# A nanobody against GroES: mutations at the interface

The nanobody covered a surface of the co-chaperonin GroES from Candidatus Kaiserbacteria that ran from the N-terminal strand, across neighbouring strands rich in isoleucine, to a short polar helix. All structures and outcomes described here were computed, and none was measured in an experiment.

Target sequence: MKNATKKEIGIIPLGDRVLVRPLSEQELSTASSLGIILPDAAKKAQTGQGEVIAVGAGKTLDSGEKVAAPVAAGDRVLYSKYSYEEVSADGIDYHILSADNLLAVFK

Starting nanobody (VHH): QVQLQESGGGLVQPGGSLRLSCAASGSTSGIYARGWYRQPPGKQREWVATIFSTGYTNYADSVKGRFAISRDNAKNTVYLQMNDLKPEDTAVYYCNAYVGIVESWGQGTQVTVSS

Folding the sequences together gives this model.
């Protein structure tokens, strides 16, 4: 493309992992069309919401079948903060988490 | 593919103002963030401001209170209002857009703050 420079952020989720952009508190306070009531403040630290940025190619099962997380780029998800990795690129924070930590997809 | 075009740069005196524009075209669905970056003479490119698809904004400390990022979704255009400009704001200003793991960048517009 003549008028644009392309670059990748260099983060590709492997296996059943998903790259998520976590929503800020300000974004969350304005965003809930579903009216979901999260647990109290101590338990709120255990969940997050985010936008799916990329989805890994899938986890290989004992059968040999590959199964990816059942989400797509652009989906808004509720996820468990039990186990995730935080990475940053060009001023944007991302979370990398396995499919096991995905709880719901918002519509 | 997203194509970006910056405009609005120029020469301005210290204390003055400029508004930069960044028009996006092409496959713009899926953009979750748009940003402004700058490269001062002889230095590496540095982050200035970001606006997310939700409207949330964030700024580098050096420009907080002086710069404001905004958008017009109907025109697929992001703006950077720069007030109280200082000689250290002299740089080539780039805009970018994020779709998935891809960053698209404009070619830049020069801003020079000099008496």
């Amino acid at each position: 493309m003549k008028n644009a420079t392309k670059k990748e952020i260099g983060i590709i989720p492997l296996g059943d992992r998903v790259l998520v952009r976590p929503l800020s508190e300000q974004e969350l306070s304005t965003a809930s069309s579903l009216g979901i009531i999260l647990p109290d403040a101590a338990k709120k630290a255990q969940t997050g919401q985010g936008e799916v940025i990329a989805v890994g190619a899938g986890k290989t099962l004992d059968s040999g079948e590959k199964v990816a997380a059942p989400v797509a780029a652009g989906d808004r998800v509720l996820y468990s903060k039990y186990s995730y990795e935080e990475v940053s690129a060009d001023g944007i924070d991302y979370h990398i988490l396995s499919a096991d930590n995905l709880l719901a997809v918002f519509k | 593919q997203v194509q970006l075009q910056e405009s609005g740069g120029g020469l301005v005196q210290p204390g003055g103002s400029l508004r930069l524009s960044c028009a996006a075209s092409g496959s713009t669905s899926g953009i979750y963030a748009r940003g402004w970056y700058r490269q001062p003479p002889g230095k590496q490119r540095e982050w200035v401001a970001t606006i997310f698809s939700t409207g949330y904004t964030n700024y580098a400390d050096s420009v907080k209170g002086r710069f404001a990022i905004s958008r017009d979704n109907a025109k697929n255009t992001v703006y950077l209002q720069m007030n109280d400009l200082k000689p250290e704001d002299t740089a080539v200003y780039y805009c970018n857009a994020y779709v998935g793991i891809v960053e698209s960048w404009g070619q830049g517009t020069q801003v020079t703050v000099s008496s």

Residues are numbered sequentially along each chain, without an antibody scheme. In the starting model, binder I101, E103 and W105 made backbone hydrogen bonds with target I9, K7 and T5, respectively. Binder Y32, F52 and Y98 together covered target I9, R21, I53, I92 and Y94. The binder's CDR2 reached the helix at target Q26 and E27, and its framework Y37 hydrogen-bonded to the backbone of target D90. This design was the first lead, and each variant was made from the lead current at the time.

## 1. Y56K, Y98F and I101Y

Predicted binding after Y56K, Y98F and I101Y was greatly reduced. Binder Y56 had rested on target S24, Q26 and E27, binder Y98 on target I9 and I92, and binder I101 on target E8 and I9. The variant could not be placed reliably, and the loss could not be assigned to one mutation.

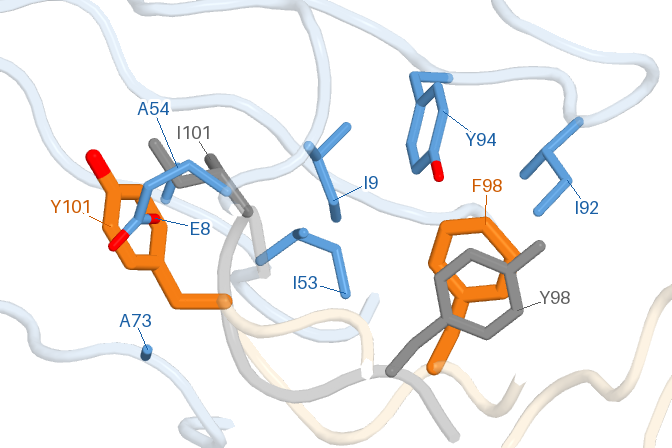
I101Y and Y98F near target E8, I9 and I92, with old side chains in gray, new ones in orange and target residues in blue. The close-ups each come from a single predicted structure, whose polar contacts are dashed; the discussion ignores those that don't recur across predictions.

## 2. F52W, V102H and E103D

The modelled grip of the F52W, V102H and E103D variant loosened sharply. Binder F52 had lain against target R21 and I92, while binder V102 grazed the target's N-terminal strand and binder E103 paired with it. No dependable pose emerged to show whether the larger rings or the shorter acid were responsible.

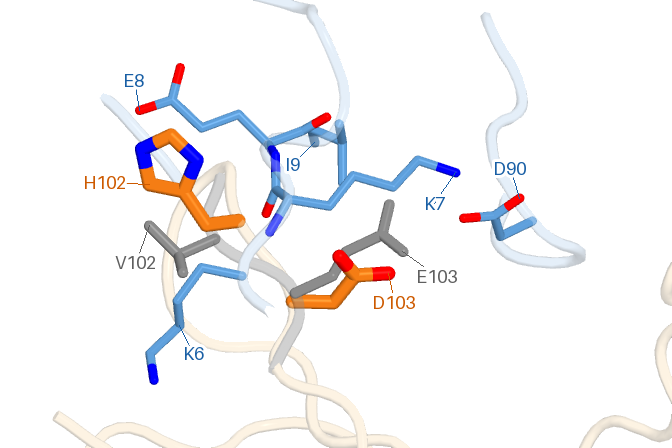
E103D and V102H, laid onto the earlier design's pose, beside target K6, K7, E8, I9 and D90.

## 3. V99E

In this binder, V99E did not appreciably alter predicted binding. Neither valine nor glutamate at this CDR3 position kept a steady contact with the target. Elsewhere, binder S104 and the backbone of binder V2 gained hydrogen bonds to target K6, and binder E103 formed a salt bridge with target K7. These brought no net advantage, and the starting design remained the current lead.

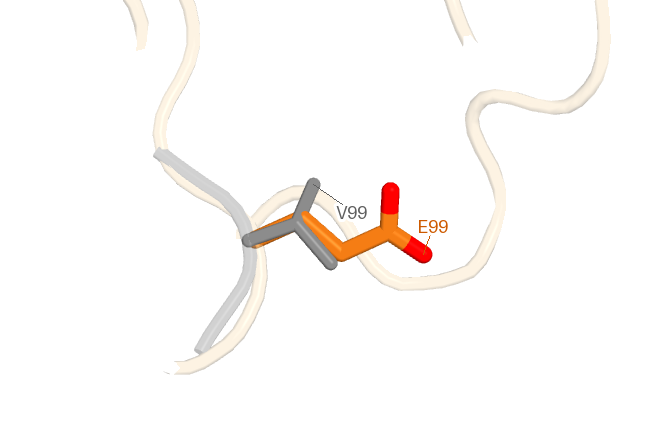
V99E, with no target residue close enough to be drawn.

## 4. S53A

The S53A variant was predicted to perform far worse than the current lead. Binder S53, in CDR2, had only brushed target E51, yet removing its hydroxyl left no trustworthy pose. So light a contact did not explain the result, although the hydroxyl may have helped to shape the loop.

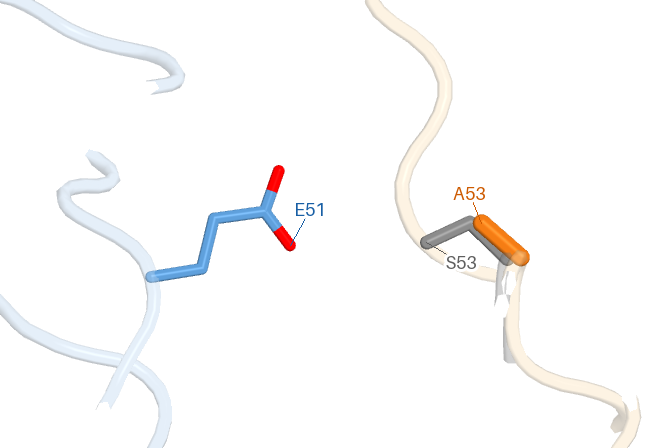
S53A, laid onto the earlier design's pose, beside target E51.

## 5. Y32H

What Y32H did was cut predicted binding severely. Binder Y32, in CDR1, had nestled against target R21, I53 and Y94 and hydrogen-bonded to the last of these. With histidine, the placement of the binder became uncertain. The smaller, more polar ring probably could not cover the same patch.

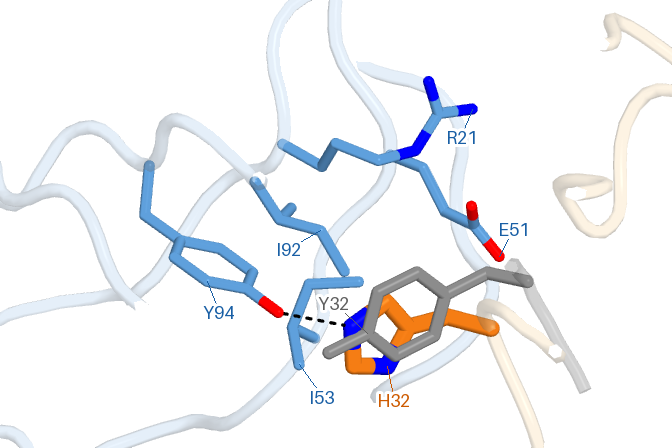
Y32H among target R21, E51, I53, I92 and Y94.

## 6. Y98F, V99E and S104E

Placed together in the current lead, Y98F, V99E and S104E appeared favorable to predicted binding. Binder F98 kept the tyrosine's contacts with target I9 and I92 and added target D90. Binder E104 settled against target K6, which the serine had scarcely reached, plausibly helped by their opposite charges. Binder E99 still made no lasting contact. Nearby, binder E103 gained packing with target D90, and binder I101 lost it with target E8.

V99E alone had made little difference, which pointed toward the other two mutations without separating them. All three were carried forward in the new lead.

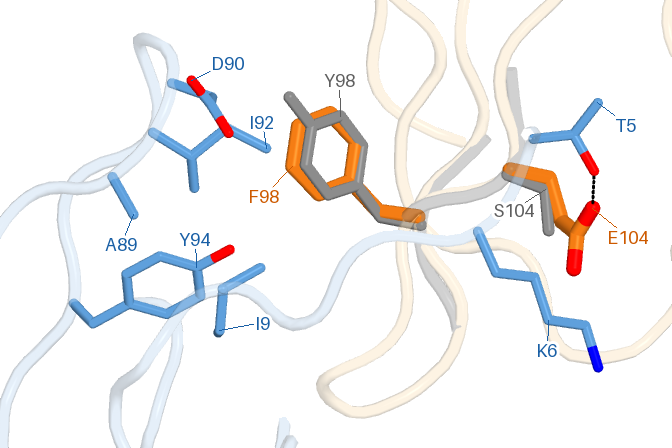
Y98F and S104E with target T5, K6, I9, D90 and I92.

## 7. F98D

Computed binding after F98D fell steeply, and no reliable pose remained. Binder F98 had sat against target I9, D90 and I92. Aspartate removed the ring from two hydrophobic side chains and put a negative charge near an acidic one, and either effect could have caused the loss.

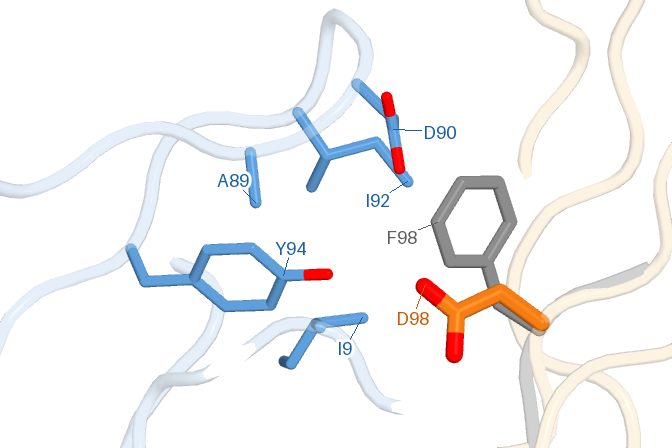
F98D, laid onto the earlier design's pose, near target I9, D90 and I92.

## 8. Y32D, F98M and V102Q

The predicted grip of the Y32D, F98M and V102Q variant was far looser, and its position on the target was unresolved. The binder gave up the ring that met target R21, I53 and Y94, the ring that met target I9, D90 and I92, and the valine that touched target K6. Given the Y32H result, losing the tyrosine was a likely contributor.

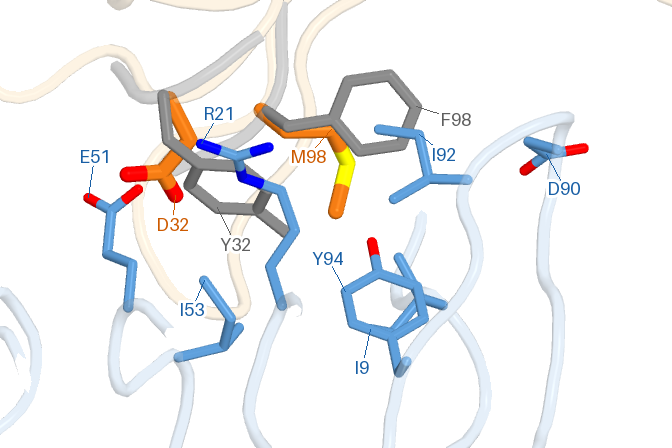
Y32D and F98M, laid onto the earlier design's pose, with target I9, R21, I53, I92 and Y94.

## 9. T54E

In this binder, T54E strongly reduced predicted binding. Binder T54, in CDR2, had leaned on target E27 and hydrogen-bonded to it. The variant had no convincing pose. Glutamate lacks the hydroxyl donor, and its longer, charged side chain was probably repelled by target E27 and nearby E51.

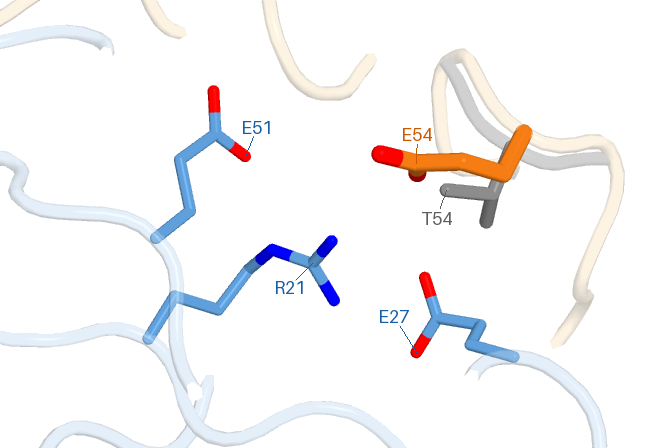
T54E, laid onto the earlier design's pose, near target R21, E27 and E51.

## 10. T54Y, F98W and E104T

In the predictions, the T54Y, F98W and E104T variant performed much worse than the current lead. The replaced binder residues had contacted target E27, the target patch around I92, and target K6, respectively. Bulkier rings may have crowded the first two sites, but there was no secure pose against which to check this.

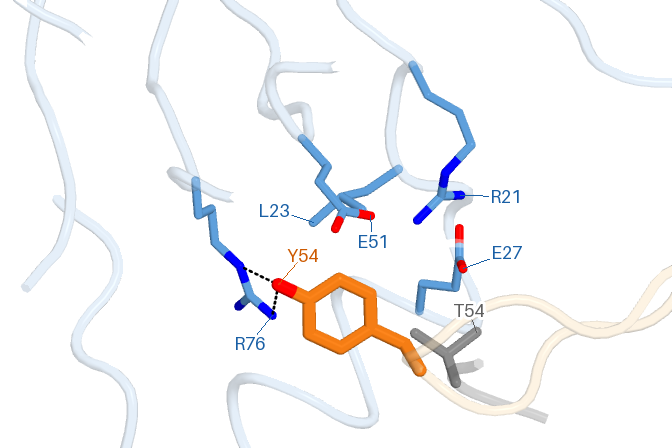
T54Y among target R21, L23, E27, E51 and R76.

## 11. Y32H with the mutated CDR3

The effect of Y32H in the current lead was a large drop in predicted binding. This time the contacts could be read: binder H32 still touched target I53 and Y94 and kept the hydrogen bond, but no longer reached target R21. A new hydrogen bond from binder S53 to target E51 did not compensate. This suggested that the tyrosine's contact with the arginine mattered, as aromatic rings often pack well on that side chain.

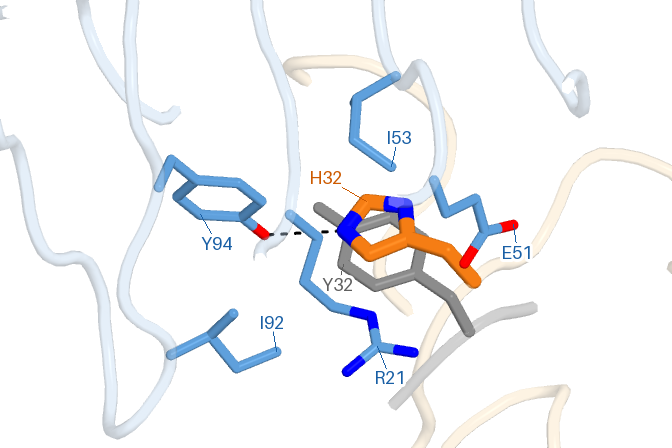
Y32H beside target R21, E51, I53 and Y94.

## 12. T50A, F52R and F98L

T50A, F52R and F98L together seemed highly unfavorable to modelled binding, and the complex had no well-defined arrangement. All three original binder residues had touched target I92, so the mutations may have uncovered it from several sides. Binder R52 would also have brought a positive charge near target R21. These effects were not separated.

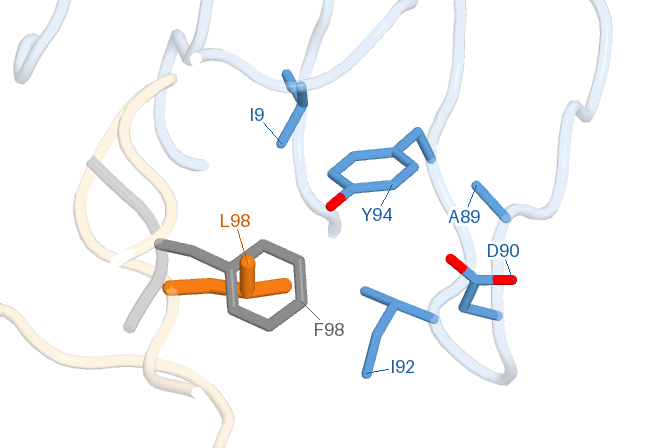
F98L near target I9, A89, D90, I92 and Y94.

## 13. E103G

Predicted binding after E103G was much weaker, with no credible pose. Binder E103 had paired backbones with target K7 and lain against target K7, I9 and D90. Glycine removed a like charge close to target D90, but also removed the side-chain packing. Its flexibility may have further destabilized the strand pairing.

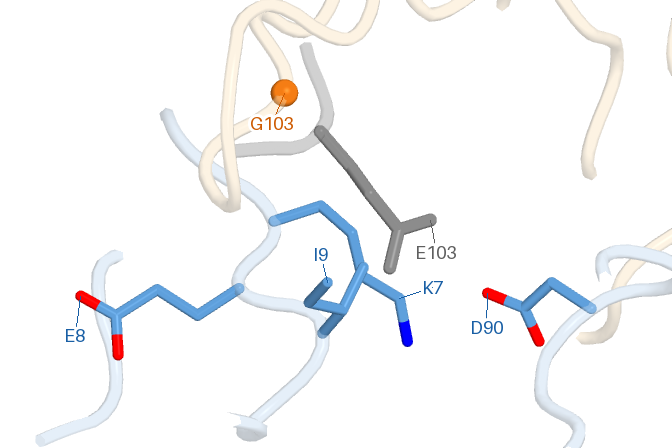
E103G beside target K7, E8, I9 and D90.

## 14. A33P, Y56N and E104Q

The computed grip of the A33P, Y56N and E104Q variant slackened greatly, leaving its placement in doubt. Binder A33 had just skimmed target I92, binder Y56 had covered target S24, Q26 and E27, and binder E104 had met target K6. A proline distorting CDR1, the lost ring and the lost charge were all possible causes.

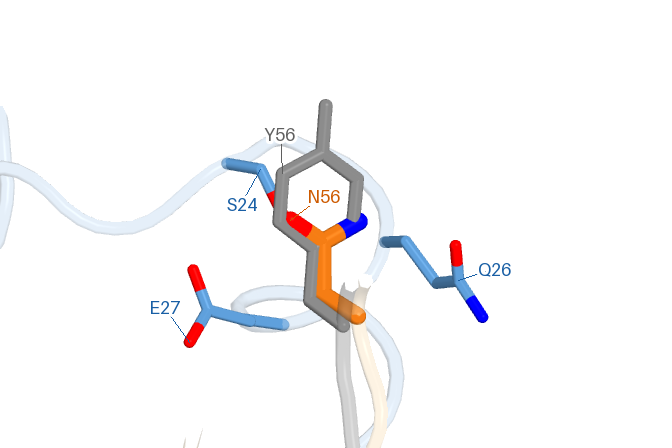
Y56N, laid onto the earlier design's pose, beside target S24, Q26 and E27.

## 15. T50Y

In this binder, T50Y reduced predicted binding. The new CDR2 tyrosine kept the contact with target I92 and added a hydrogen bond to the backbone of target D90, while binder E103 stopped packing against that aspartate. The larger side chain may have disturbed the fit around this target loop by more than the new bond repaid.

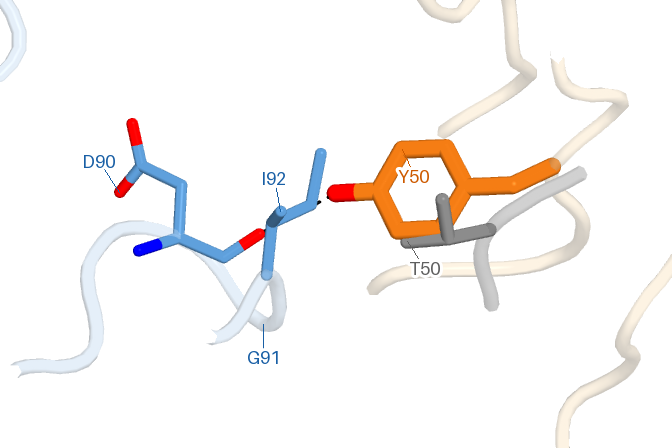
T50Y next to target D90, G91 and I92.

## 16. I101L

The I101L variant was predicted to perform better than the current lead. Binder L101 preserved the backbone hydrogen bond with target I9, but its side chain lay against target I12 and A54 instead. Binder F98 also lost its contact with target I9. Leucine branches farther from the backbone than isoleucine, which probably suited this neighbouring hydrophobic patch. The mutation was carried forward.

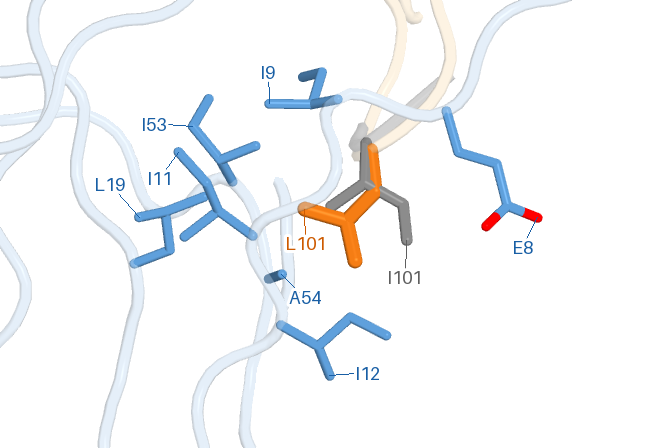
I101L among target I9, I11, I12, L19, I53 and A54.

## 17. T54S, Y56F and L101I

What T54S, Y56F and L101I did was lower predicted binding drastically. Binder S54 kept the hydrogen bond to target E27, and binder F56 still covered target S24, Q26 and E27. Binder I101 returned from target I12 and A54 to I9, and binder E104 lost a hydrogen bond that it made to target T5 in the current lead. Undoing I101L probably accounted for part of the drop, but the contacts did not explain any cost of the CDR2 mutations.

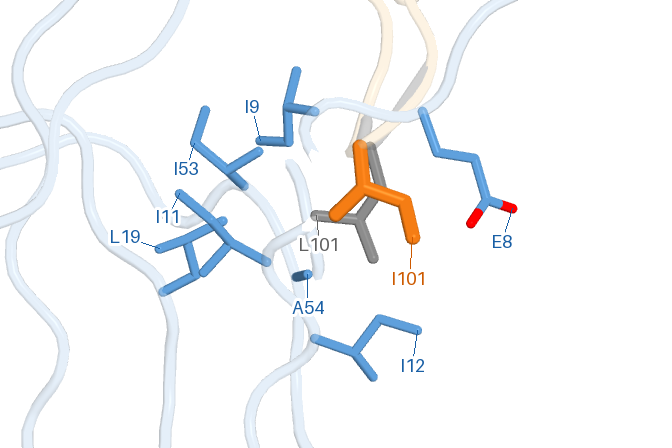
L101I with target I9, I12, I53 and A54.

## 18. Y32F, G100R and E104D

In the current lead, Y32F, G100R and E104D appeared very unfavorable to predicted binding, and no firm pose was found. Binder F32 lacked the hydroxyl for hydrogen bonding to target Y94. Binder R100 added bulk and charge where glycine had lightly touched target I9 and I53, and binder D104 had less reach toward target T5. Any of these could have contributed.

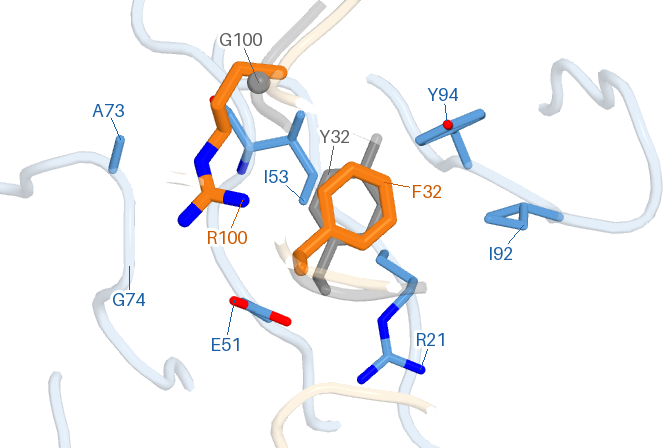
Y32F and G100R near target R21, E51, I53 and Y94.

## The final design

The best design overall was variant 16, which carried Y98F, V99E, I101L and S104E. Its predicted binding was far better than that of the starting design, and its interface was modelled with confidence.

Final sequence: QVQLQESGGGLVQPGGSLRLSCAASGSTSGIYARGWYRQPPGKQREWVATIFSTGYTNYADSVKGRFAISRDNAKNTVYLQMNDLKPEDTAVYYCNAFEGLVEEWGQGTQVTVSS

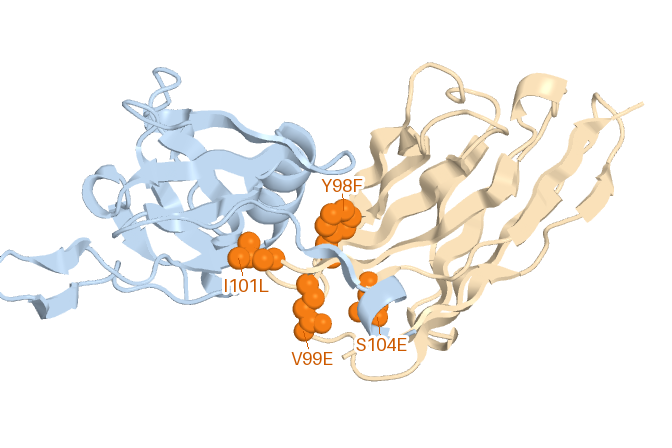
The whole final complex, with the target in pale blue, the binder in pale orange and the side chains that differ from the start as orange spheres.

## What this target wants from a binder

The predictions favored a binder that paired with the target's N-terminal segment through the backbones of binder positions 101, 103 and 105. Along that stretch, they preferred leucine to isoleucine at 101, where it reached target I12 and A54, and glutamate to glycine at 103. Phenylalanine at binder position 98 and glutamate at 104 belonged to a favored combination, although neither was tested alone. Binder position 99 accepted valine or glutamate.

Across the neighbouring strands, the favored design offered aromatic rings: binder Y32 against target R21, I53 and Y94, and binder F52 and F98 against target I92. Its CDR2 kept small hydroxyl-bearing residues at 50, 53 and 54, with a tyrosine at 56 over the target's helix. Framework Y37 and W47 of the binder met target D90 and G91 but were never varied.

Single mutations argued against histidine at binder position 32, tyrosine at 50, loss of the hydroxyl at 53, and acids at 54 or 98, where the target already presented negative charge. Overall, the predictions favored preserving close packing, and an added hydrogen bond was not enough on its own to improve a design.